# Designing a nanobody against a DUF5655 protein

The target was a DUF5655 domain-containing protein from Bacillaceae. Its site was largely helical, with contributions from strands and loops, and mixed hydrophobic side chains with charged ones.

Target sequence: MNEIFSQYRFKPTKETTKATEYEHIISRDIIYTQNTKGINIVLHPDTAESLRLVQKSGGPVHSTALSAYPKRLNGGKTPIHYGYSFKFQSEEELDQFLKWLDDLFCCR

Starting nanobody sequence: EVQLVESGGGLVQPGRSLTLSCAASGFTTEDAAMGWYRQAPGKQRELVAAIVSGKPRIADSVKGRFTISRDNAKNSIYLQMNSLRPEDTALYYCAAWDVPIWKQYWGQGTQVTVSS

In silico complex, binder last:
């Protein structure tokens, strides 16, 4: 898991029981993997919006594990960190996505 | 079926300009994420410029010299390359990203050689 991320210049910076945080070493952008069934990535809301990925997401995810992300209300009174989730069907799809993301993070 | 066809490469002297074109078929460029990559001999392929959500992105190494644009009527994108340098010598590829299936499409490339 970490090897495919490091190939595209993401380093793990925080691991919890719910998620692993990765930081892009050049752009300093943060992404998460979720400790759920399958291959699941959570993107920063600003990243998802700027890449027009919000409508193609599996939906918003609210979790205290997304500690580098902004907070938003989720039905309660206290804002919770959130991002947008994306599920991949294979490691090949993940590889192509991370390659593309690495390119874009280095081309602002 | 998606197809990307590049043109406009060639041999030019340092300091000159070239415009690369990429004609797309099988999808509409207006809403696509598309871009230009280049690969020099012995080097990894790198993104040079992209249009994502109608907004251009330019690599720092060519910022101020290269621009990317789209012509919806011709279903094409362009890379305007000014003040060319020998280090810009590479095979230039047009690419498109298909977000619903997480797949990139590539053209065959057009060679740009900058030499005196």
């Amino acid at each position: 898991m970490n090897e495919i991320f490091s190939q595209y210049r993401f380093k793990p910076t925080k691991e919890t029981t719910k998620a692993t945080e990765y930081e892009h070493i050049i752009s300093r952008d943060i992404i998460y993997t979720q400790n759920t069934k399958g291959i699941n990535i959570v993107l920063h809301p600003d990243t998802a919006e700027s890449l027009r990925l919000v409508q193609k997401s599996g939906g918003p995810v609210h979790s205290t594990a997304l500690s580098a992300y902004p907070k938003r209300l989720n039905g309660g009174k206290t804002p919770i960190h959130y991002g947008y989730s994306f599920k991949f069907q294979s490691e090949e799809e993940l590889d192509q996505f991370l390659k593309w993301l690495d390119d874009l993070f280095c081309c602002r | 079926e998606v197809q990307l066809v590049e043109s406009g490469g060639g041999l030019v002297q340092p300091g000159r300009s070239l415009t690369l074109s990429c004609a797309a078929s099988g999808f509409t460029t207006e809403d696509a994420a598309m871009g230009w990559y280049r690969q020099a001999p012995g080097k990894q392929r790198e993104l040079v410029a992209a249009i994502v959500s109608g907004k251009p992105r330019i690599a720092d190494s060519v910022k101020g010299r290269f621009t990317i644009s789209r012509d919806n009527a011709k279903n094409s994108i362009y890379l305007q390359m000014n003040s060319l340098r020998p280090e810009d010598t590479a095979l230039y590829y047009c690419a498109a990203w298909d977000v619903p299936i997480w797949k990139q499409y590539w053209g065959q490339g057009t060679q740009v050689t900058v030499s005196s």

All structures and outcomes here were predicted by computer, and none was tested experimentally. Residues are numbered sequentially along each chain, without an antibody numbering scheme.

At the start, the binder's third complementarity-determining region (CDR3) placed Trp97, Val99 and Trp102 against a surface that included target Leu53, Phe86, Phe88, Phe97 and Trp100. CDR2 met target Leu51, Arg52, Leu104 and Cys107, while CDR1 reached target Arg52. From the framework, Tyr37 hydrogen-bonded to target Asp103, and Leu47 rested against target Asp103, Leu104 and Cys107.

Each variant mutated the best design so far and was compared with it.

## 1. Isoleucine 58 to histidine, glutamine 104 to proline

These mutations left predicted binding about the same and were not kept. Before and after, position 58 in CDR2 only grazed target Cys107 and Arg108, and position 104 in CDR3 grazed target Gln96. Binder Ser53 gained a hydrogen bond to the backbone of target Ser50, without evident benefit.

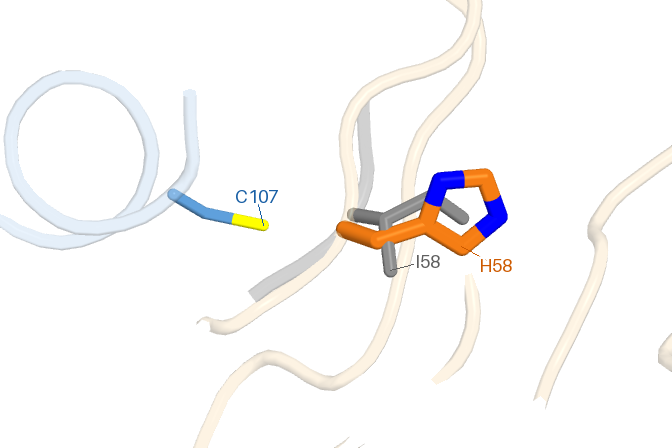
Isoleucine 58 to histidine near target Cys107, with the old side chain gray, the new one orange and the target blue. Only one of the repeated predictions is pictured each time, with dashes for its possible hydrogen bonds; the discussion ignores those that don't recur across predictions.

## 2. Aspartate 31 to glycine

This CDR1 mutation was predicted to be neutral and was set aside. Asp31 had formed a salt bridge with target Arg52, which glycine hardly reached. The bridge apparently contributed little, as often happens when water competes for the charges.

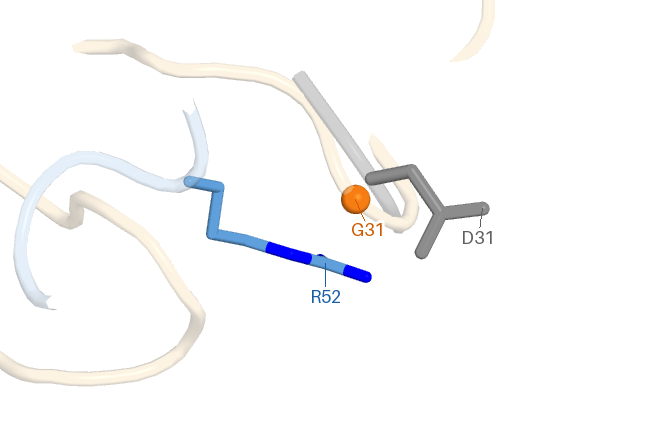
Aspartate 31 to glycine beside target Arg52.

## 3. Arginine 57 to isoleucine, tryptophan 97 to phenylalanine

The variant was a comparable predicted binder, so the starting design stayed. In CDR2, Ile57 still touched target Cys107 but lost arginine's hydrogen bond to the target Leu104 backbone. It also removed a positive charge near target Arg108.

In CDR3, Phe97 retained target Gln96 and Trp100 but lost target Phe97. Binder Ala33 gained contact with target Trp100, and binder Ser53 hydrogen-bonded to the target Arg52 backbone. Gains and losses may have cancelled.

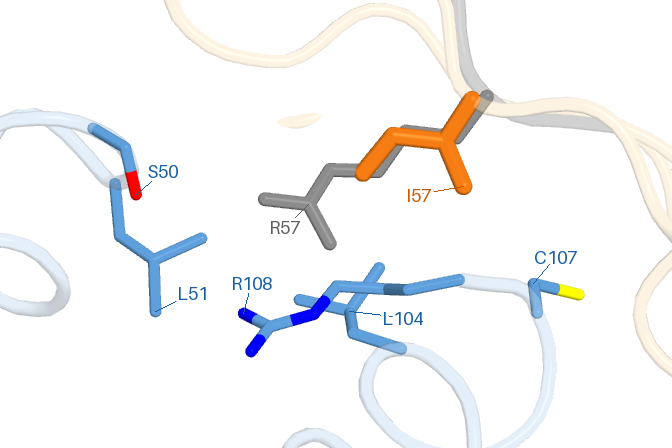
Arginine 57 to isoleucine among target Ser50, Leu51, Leu104, Cys107 and Arg108.

## 4. Arginine 57 to glutamine

This mutation gave a poorer predicted binder and was dropped. Glutamine lost the bond to the target Leu104 backbone and only skimmed target Cys107. Arginine's reach and hydrogen bonding probably outweighed any repulsion from target Arg108.

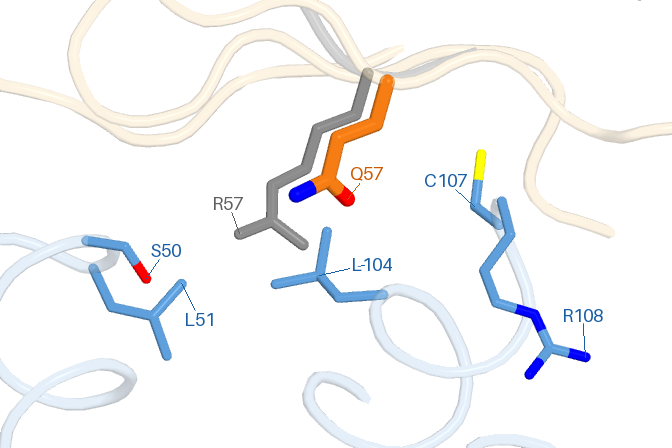
Arginine 57 to glutamine near target Leu104, Cys107 and Arg108.

## 5. Valine 52 to isoleucine

This CDR2 mutation was predicted to stabilize the complex, and the variant became the best design so far. Isoleucine preserved valine's contacts with target Leu51 and Leu104 and also reached target Arg52. Its extra carbon probably filled the space more completely while preserving a branched, hydrophobic shape suited to the leucines.

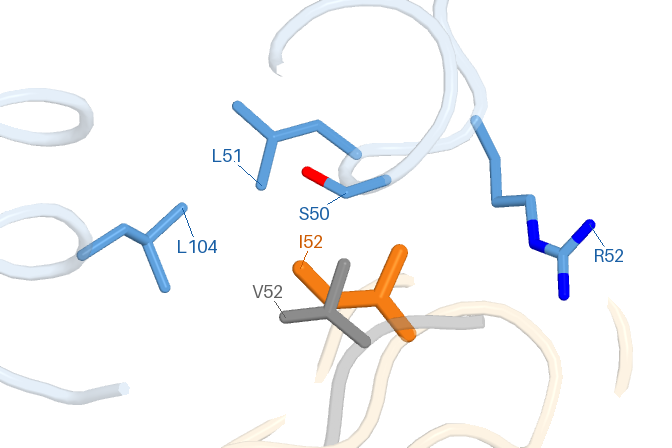
Valine 52 to isoleucine among target Ser50, Leu51, Arg52 and Leu104.

## 6. Isoleucine 58 to glutamate, glutamine 104 to glutamate

The pair was expected to hurt binding badly and was rejected. Both positions remained peripheral, 58 near target Cys107 and Arg108, and 104 near target Lys99. However, binder Arg57 lost its bond to the target Leu104 backbone and its proximity to target Arg108. A neighboring acid may have diverted that arginine, although neither mutation was tried alone. A new contact between binder Pro100 and target Lys56 did not compensate.

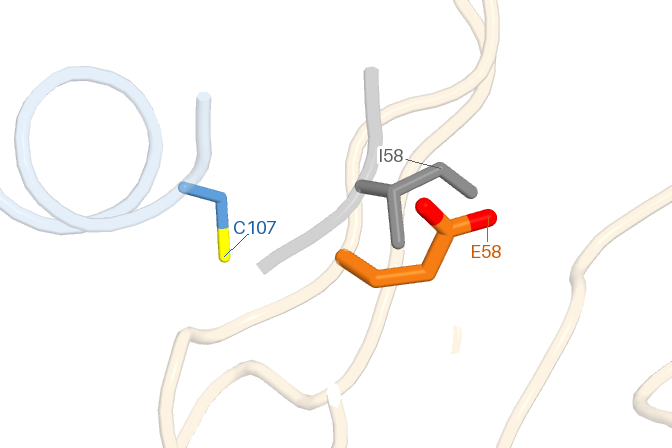
Isoleucine 58 to glutamate near target Cys107.

## 7. Isoleucine 101 to valine

Predicted binding hardly changed, and Ile101 stayed. Either side chain at this CDR3 position only brushed target Glu93, so shortening it presumably cost little. Binder Pro100 again gained contact with target Lys56.

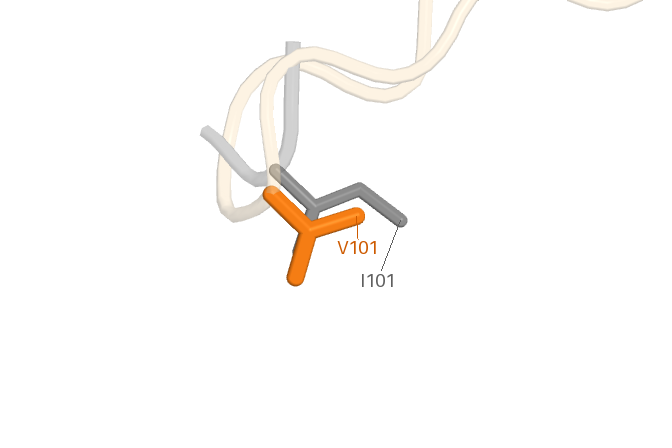
Isoleucine 101 to valine, with no target residue close enough to draw.

## 8. Arginine 57 to tryptophan, valine 99 to arginine

The variant was a far poorer predicted binder and was discarded. In the best design so far, Arg57 hydrogen-bonded to target Ser50 and the backbones of target Leu104 and Cys107, while Val99 in CDR3 lay against target Leu53, Lys56 and Trp100. The variant could not be placed reliably on the target, leaving its contacts unknown. Losing those bonds and adding positive charge near target Lys56 were both plausible causes.

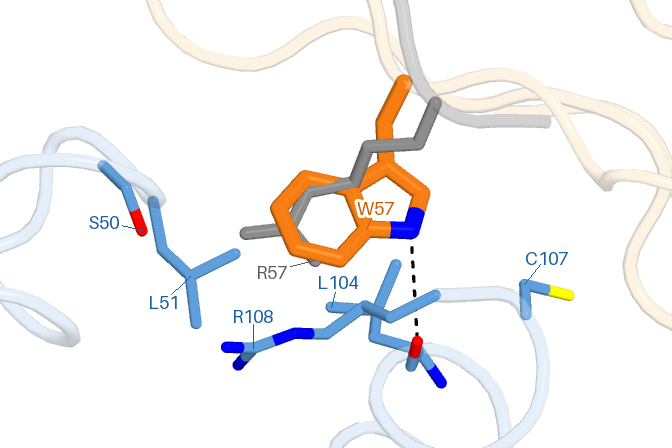
Arginine 57 to tryptophan with target Ser50, Leu51, Leu104, Cys107 and Arg108.

## 9. Isoleucine 52 to glutamate, isoleucine 101 to valine

These mutations were predicted to destabilize the complex greatly and were not kept. Glu52 retained target Leu51 but lost target Arg52 and Leu104. Among other shifts, binder Arg57 lost its bond to target Ser50. Because Val101 alone had been neutral, glutamate was the likely cause: burying a charge beside leucines sacrifices favorable interactions with water.

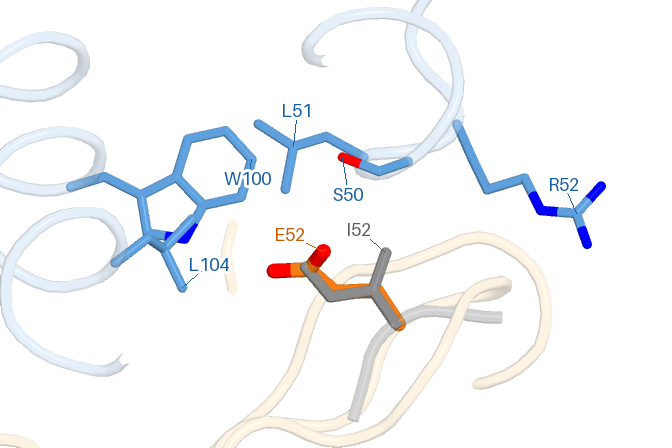
Isoleucine 52 to glutamate among target Leu51, Arg52, Trp100 and Leu104.

## 10. Alanine 59 to valine, valine 99 to isoleucine

The combination was expected to hurt and was dropped. Val59 in CDR2 made firmer contact with target Cys107, and Ile99 kept the same partners as valine. However, binder Leu47 lost target Leu104, and binder Arg57 lost target Ser50 and Arg108. The added bulk may have displaced useful neighbors.

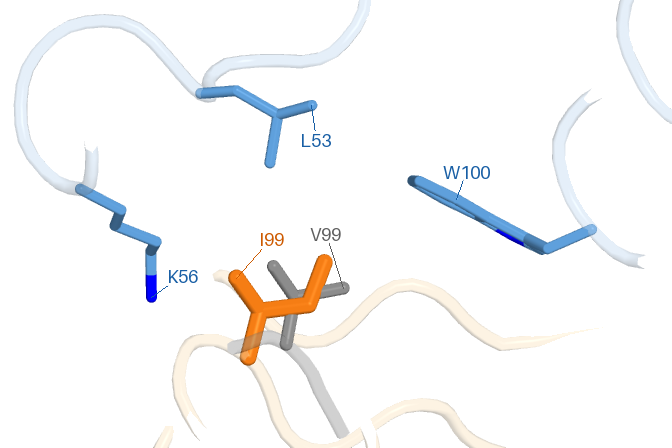
Valine 99 to isoleucine beside target Leu53, Lys56 and Trp100.

## 11. Alanine 59 to glycine, valine 99 to lysine

This variant was a poorer predicted binder and was rejected. Gly59 scarcely met target Cys107. Lys99 lost valine's hydrophobic contacts with target Leu53 and Trp100, retaining only the similarly charged target Lys56. That loss could explain the result, although glycine may also have loosened CDR2.

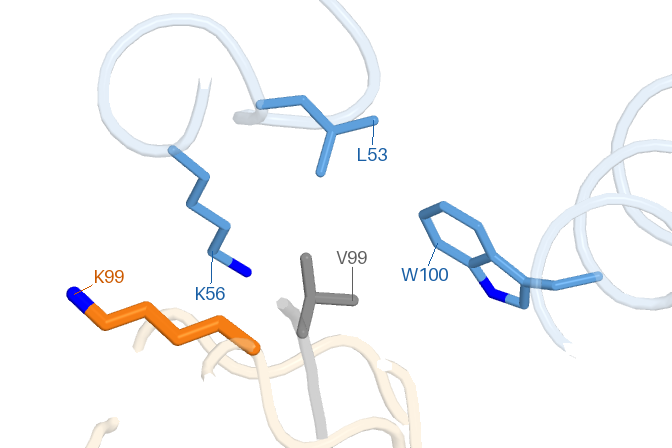
Valine 99 to lysine beside target Leu53, Lys56 and Trp100.

## 12. Serine 53 to tyrosine, isoleucine 58 to methionine

These CDR2 mutations made little predicted difference and were set aside. Tyr53 kept serine's contact with target Arg52 and extended to target Lys56, while Met58 remained peripheral. Touching more of the target was evidently not enough.

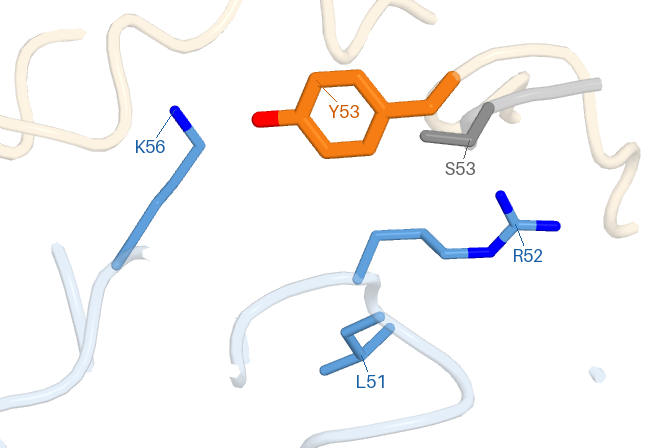
Serine 53 to tyrosine near target Leu51, Arg52 and Lys56.

## 13. Glutamate 30 to serine

This mutation was expected neither to help nor to hurt, and Glu30 stayed. Neither residue at this CDR1 position made a lasting target contact, consistent with the charge mattering little.

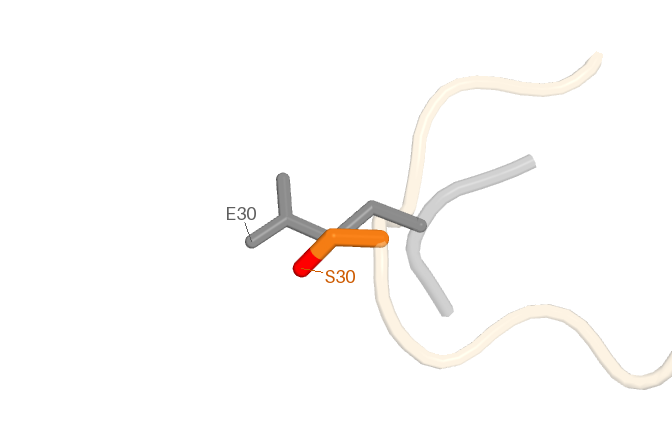
Glutamate 30 to serine, with no target residue near enough to show.

## 14. Arginine 57 to lysine, isoleucine 58 to threonine

The pair was predicted to destabilize the complex and was discarded. Lys57 preserved the charge but lost the hydrogen bonds to target Ser50, Leu104 and Cys107. Thr58, like isoleucine, made only glancing contact. Its role was not isolated, but the lost bonds suggested that lysine's single amino group could not replace arginine's broad guanidinium group, which donates hydrogen bonds in several directions.

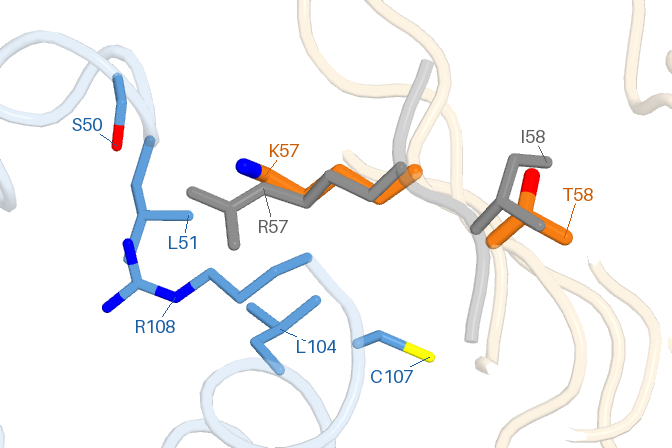
Arginine 57 to lysine and isoleucine 58 to threonine near target Ser50, Leu104, Cys107 and Arg108.

## 15. Tryptophan 97 to isoleucine, isoleucine 101 to arginine

The variant was a similar predicted binder and was not adopted. Ile97 still lay against target Trp100, now joined by binder Ala33. Arg101 only skirted target Gln89 and Glu93, and binder Trp102 lost contact with that glutamate. Position 97 apparently did not require a large aromatic ring.

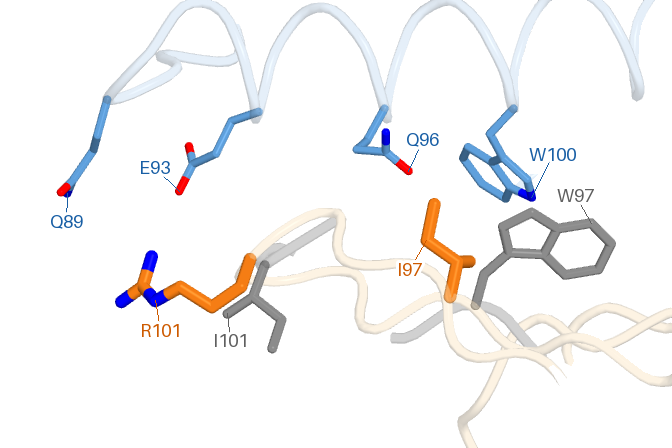
Tryptophan 97 to isoleucine and isoleucine 101 to arginine with target Gln89, Glu93, Gln96 and Trp100.

## 16. Serine 53 to glutamine, arginine 57 to tryptophan

Together these gave a much poorer predicted binder, which was rejected. Gln53 touched target Arg52 as serine had. Trp57 leaned on target Ser50, Leu51 and Arg108 but made none of arginine's hydrogen bonds, suggesting that aromatic bulk was a poor substitute for them.

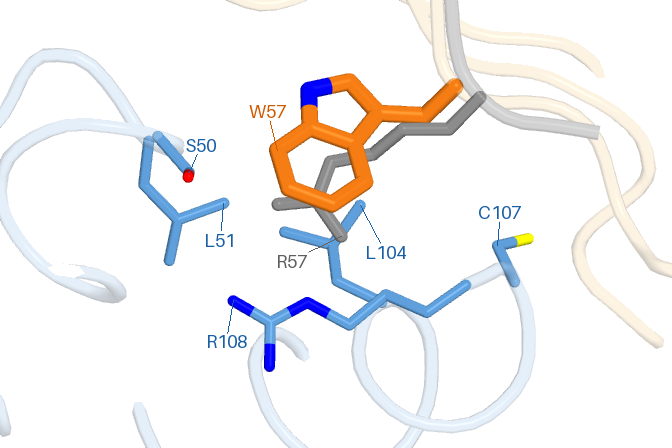
Arginine 57 to tryptophan near target Ser50, Leu51 and Arg108.

## 17. Serine 53 to aspartate, tryptophan 97 to phenylalanine

These mutations were expected to help, and both joined Ile52 in the best design so far. Asp53 kept its contact with target Arg52 and added a salt bridge to it. Binder Phe97 met target Gln96 as well as Trp100. That target tryptophan gained contact with binder Ala33 and lost it with binder Trp102. Charge pairing and the fit of a smaller ring could each have contributed, but neither mutation was tried alone.

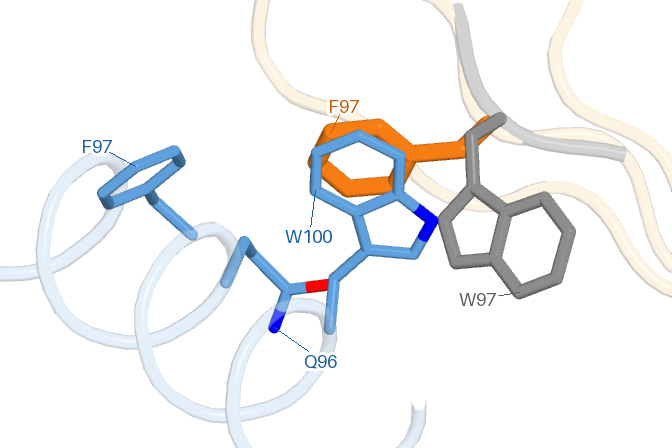
Tryptophan 97 to phenylalanine beside target Gln96, Phe97 and Trp100.

## 18. Glycine 54 to aspartate, lysine 55 to valine

Predicted binding held steady, and neither CDR2 mutation was kept. Position 54 still lacked a lasting target contact, while Val55 came just within reach of target Arg52. Binder Ile52 lost contact with target Leu104, and the contacts did not explain why this carried no apparent cost.

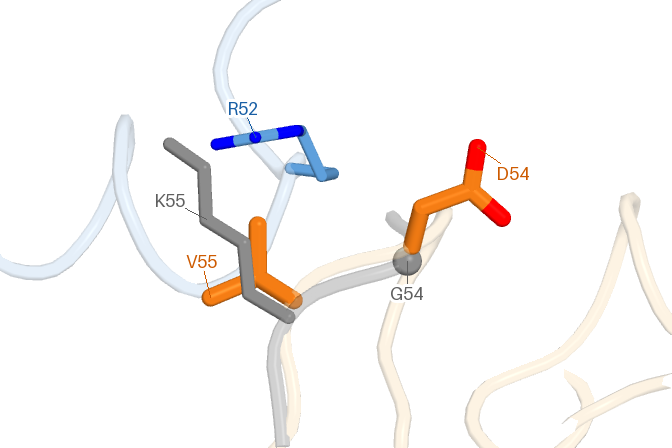
Lysine 55 to valine and glycine 54 to aspartate near target Arg52.

## 19. Arginine 57 to leucine, tryptophan 102 to methionine

This combination was predicted to destabilize the complex and was dropped. Leu57 retained only its contact with target Cys107, without hydrogen bonds. In CDR3, Met102 kept target Phe88, Glu93 and Phe97 but no longer spanned to target Leu53 and Phe86. Either loss could have mattered. Gains elsewhere, including a hydrogen bond from the binder Asp31 backbone to target Lys56, did not compensate.

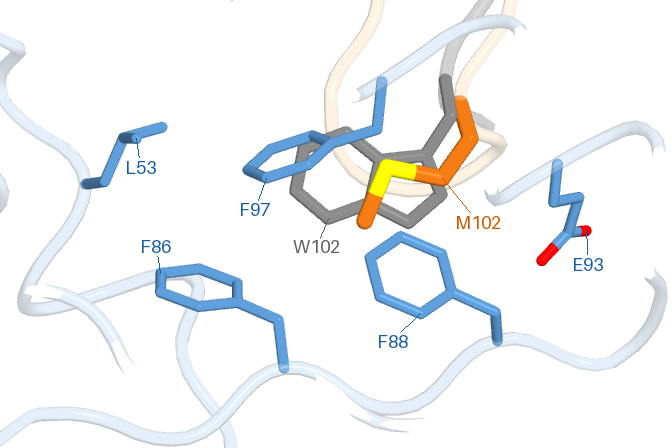
Tryptophan 102 to methionine among target Leu53, Phe86, Phe88, Glu93 and Phe97.

## What the predictions favored

The overall best design was variant 17, a far better predicted binder than the start, with a confidently modelled interface. It carried valine 52 to isoleucine, serine 53 to aspartate and tryptophan 97 to phenylalanine.

Final sequence: EVQLVESGGGLVQPGRSLTLSCAASGFTTEDAAMGWYRQAPGKQRELVAAIIDGKPRIADSVKGRFTISRDNAKNSIYLQMNSLRPEDTALYYCAAFDVPIWKQYWGQGTQVTVSS

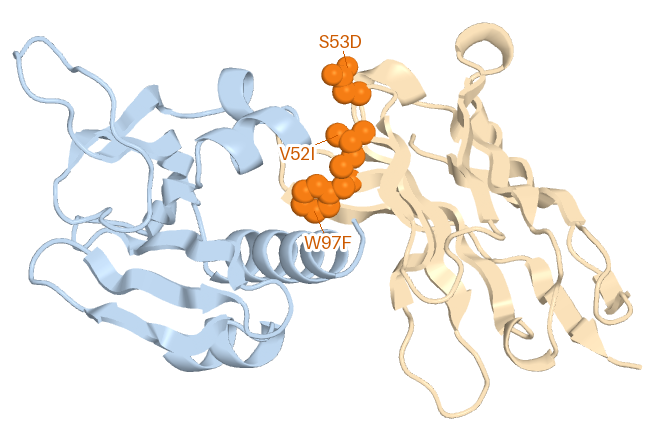
The final complex, with the target pale blue, the binder pale orange and the side chains that differ from the start as orange spheres.

In CDR2, the predictions favored hydrophobic Ile52 against target Leu51 and Leu104, and Arg57 hydrogen-bonding to target Ser50 and the backbones of target Leu104 and Cys107. Acidic Asp53 facing target Arg52 was favored together with binder Phe97 against target Gln96 and Trp100.

The rest of the modelled interface relied on compact Val99 beside target Leu53 and Lys56, and broad Trp102 across target Leu53, Phe86, Phe88 and Phe97. Binder Ala33, Tyr37 and Leu47 supplied further contacts but were never varied. Binder positions 30, 31 and 101 tolerated the single mutations tried.

The predictions argued against burying an acid at binder position 52 and, from paired mutations only, against glutamates at 58 and 104 or larger or positively charged residues at 99. They also discouraged replacing Arg57: every variant lacking it was a poorer predicted binder, except the early pairing of Ile57 with Phe97, which only broke even.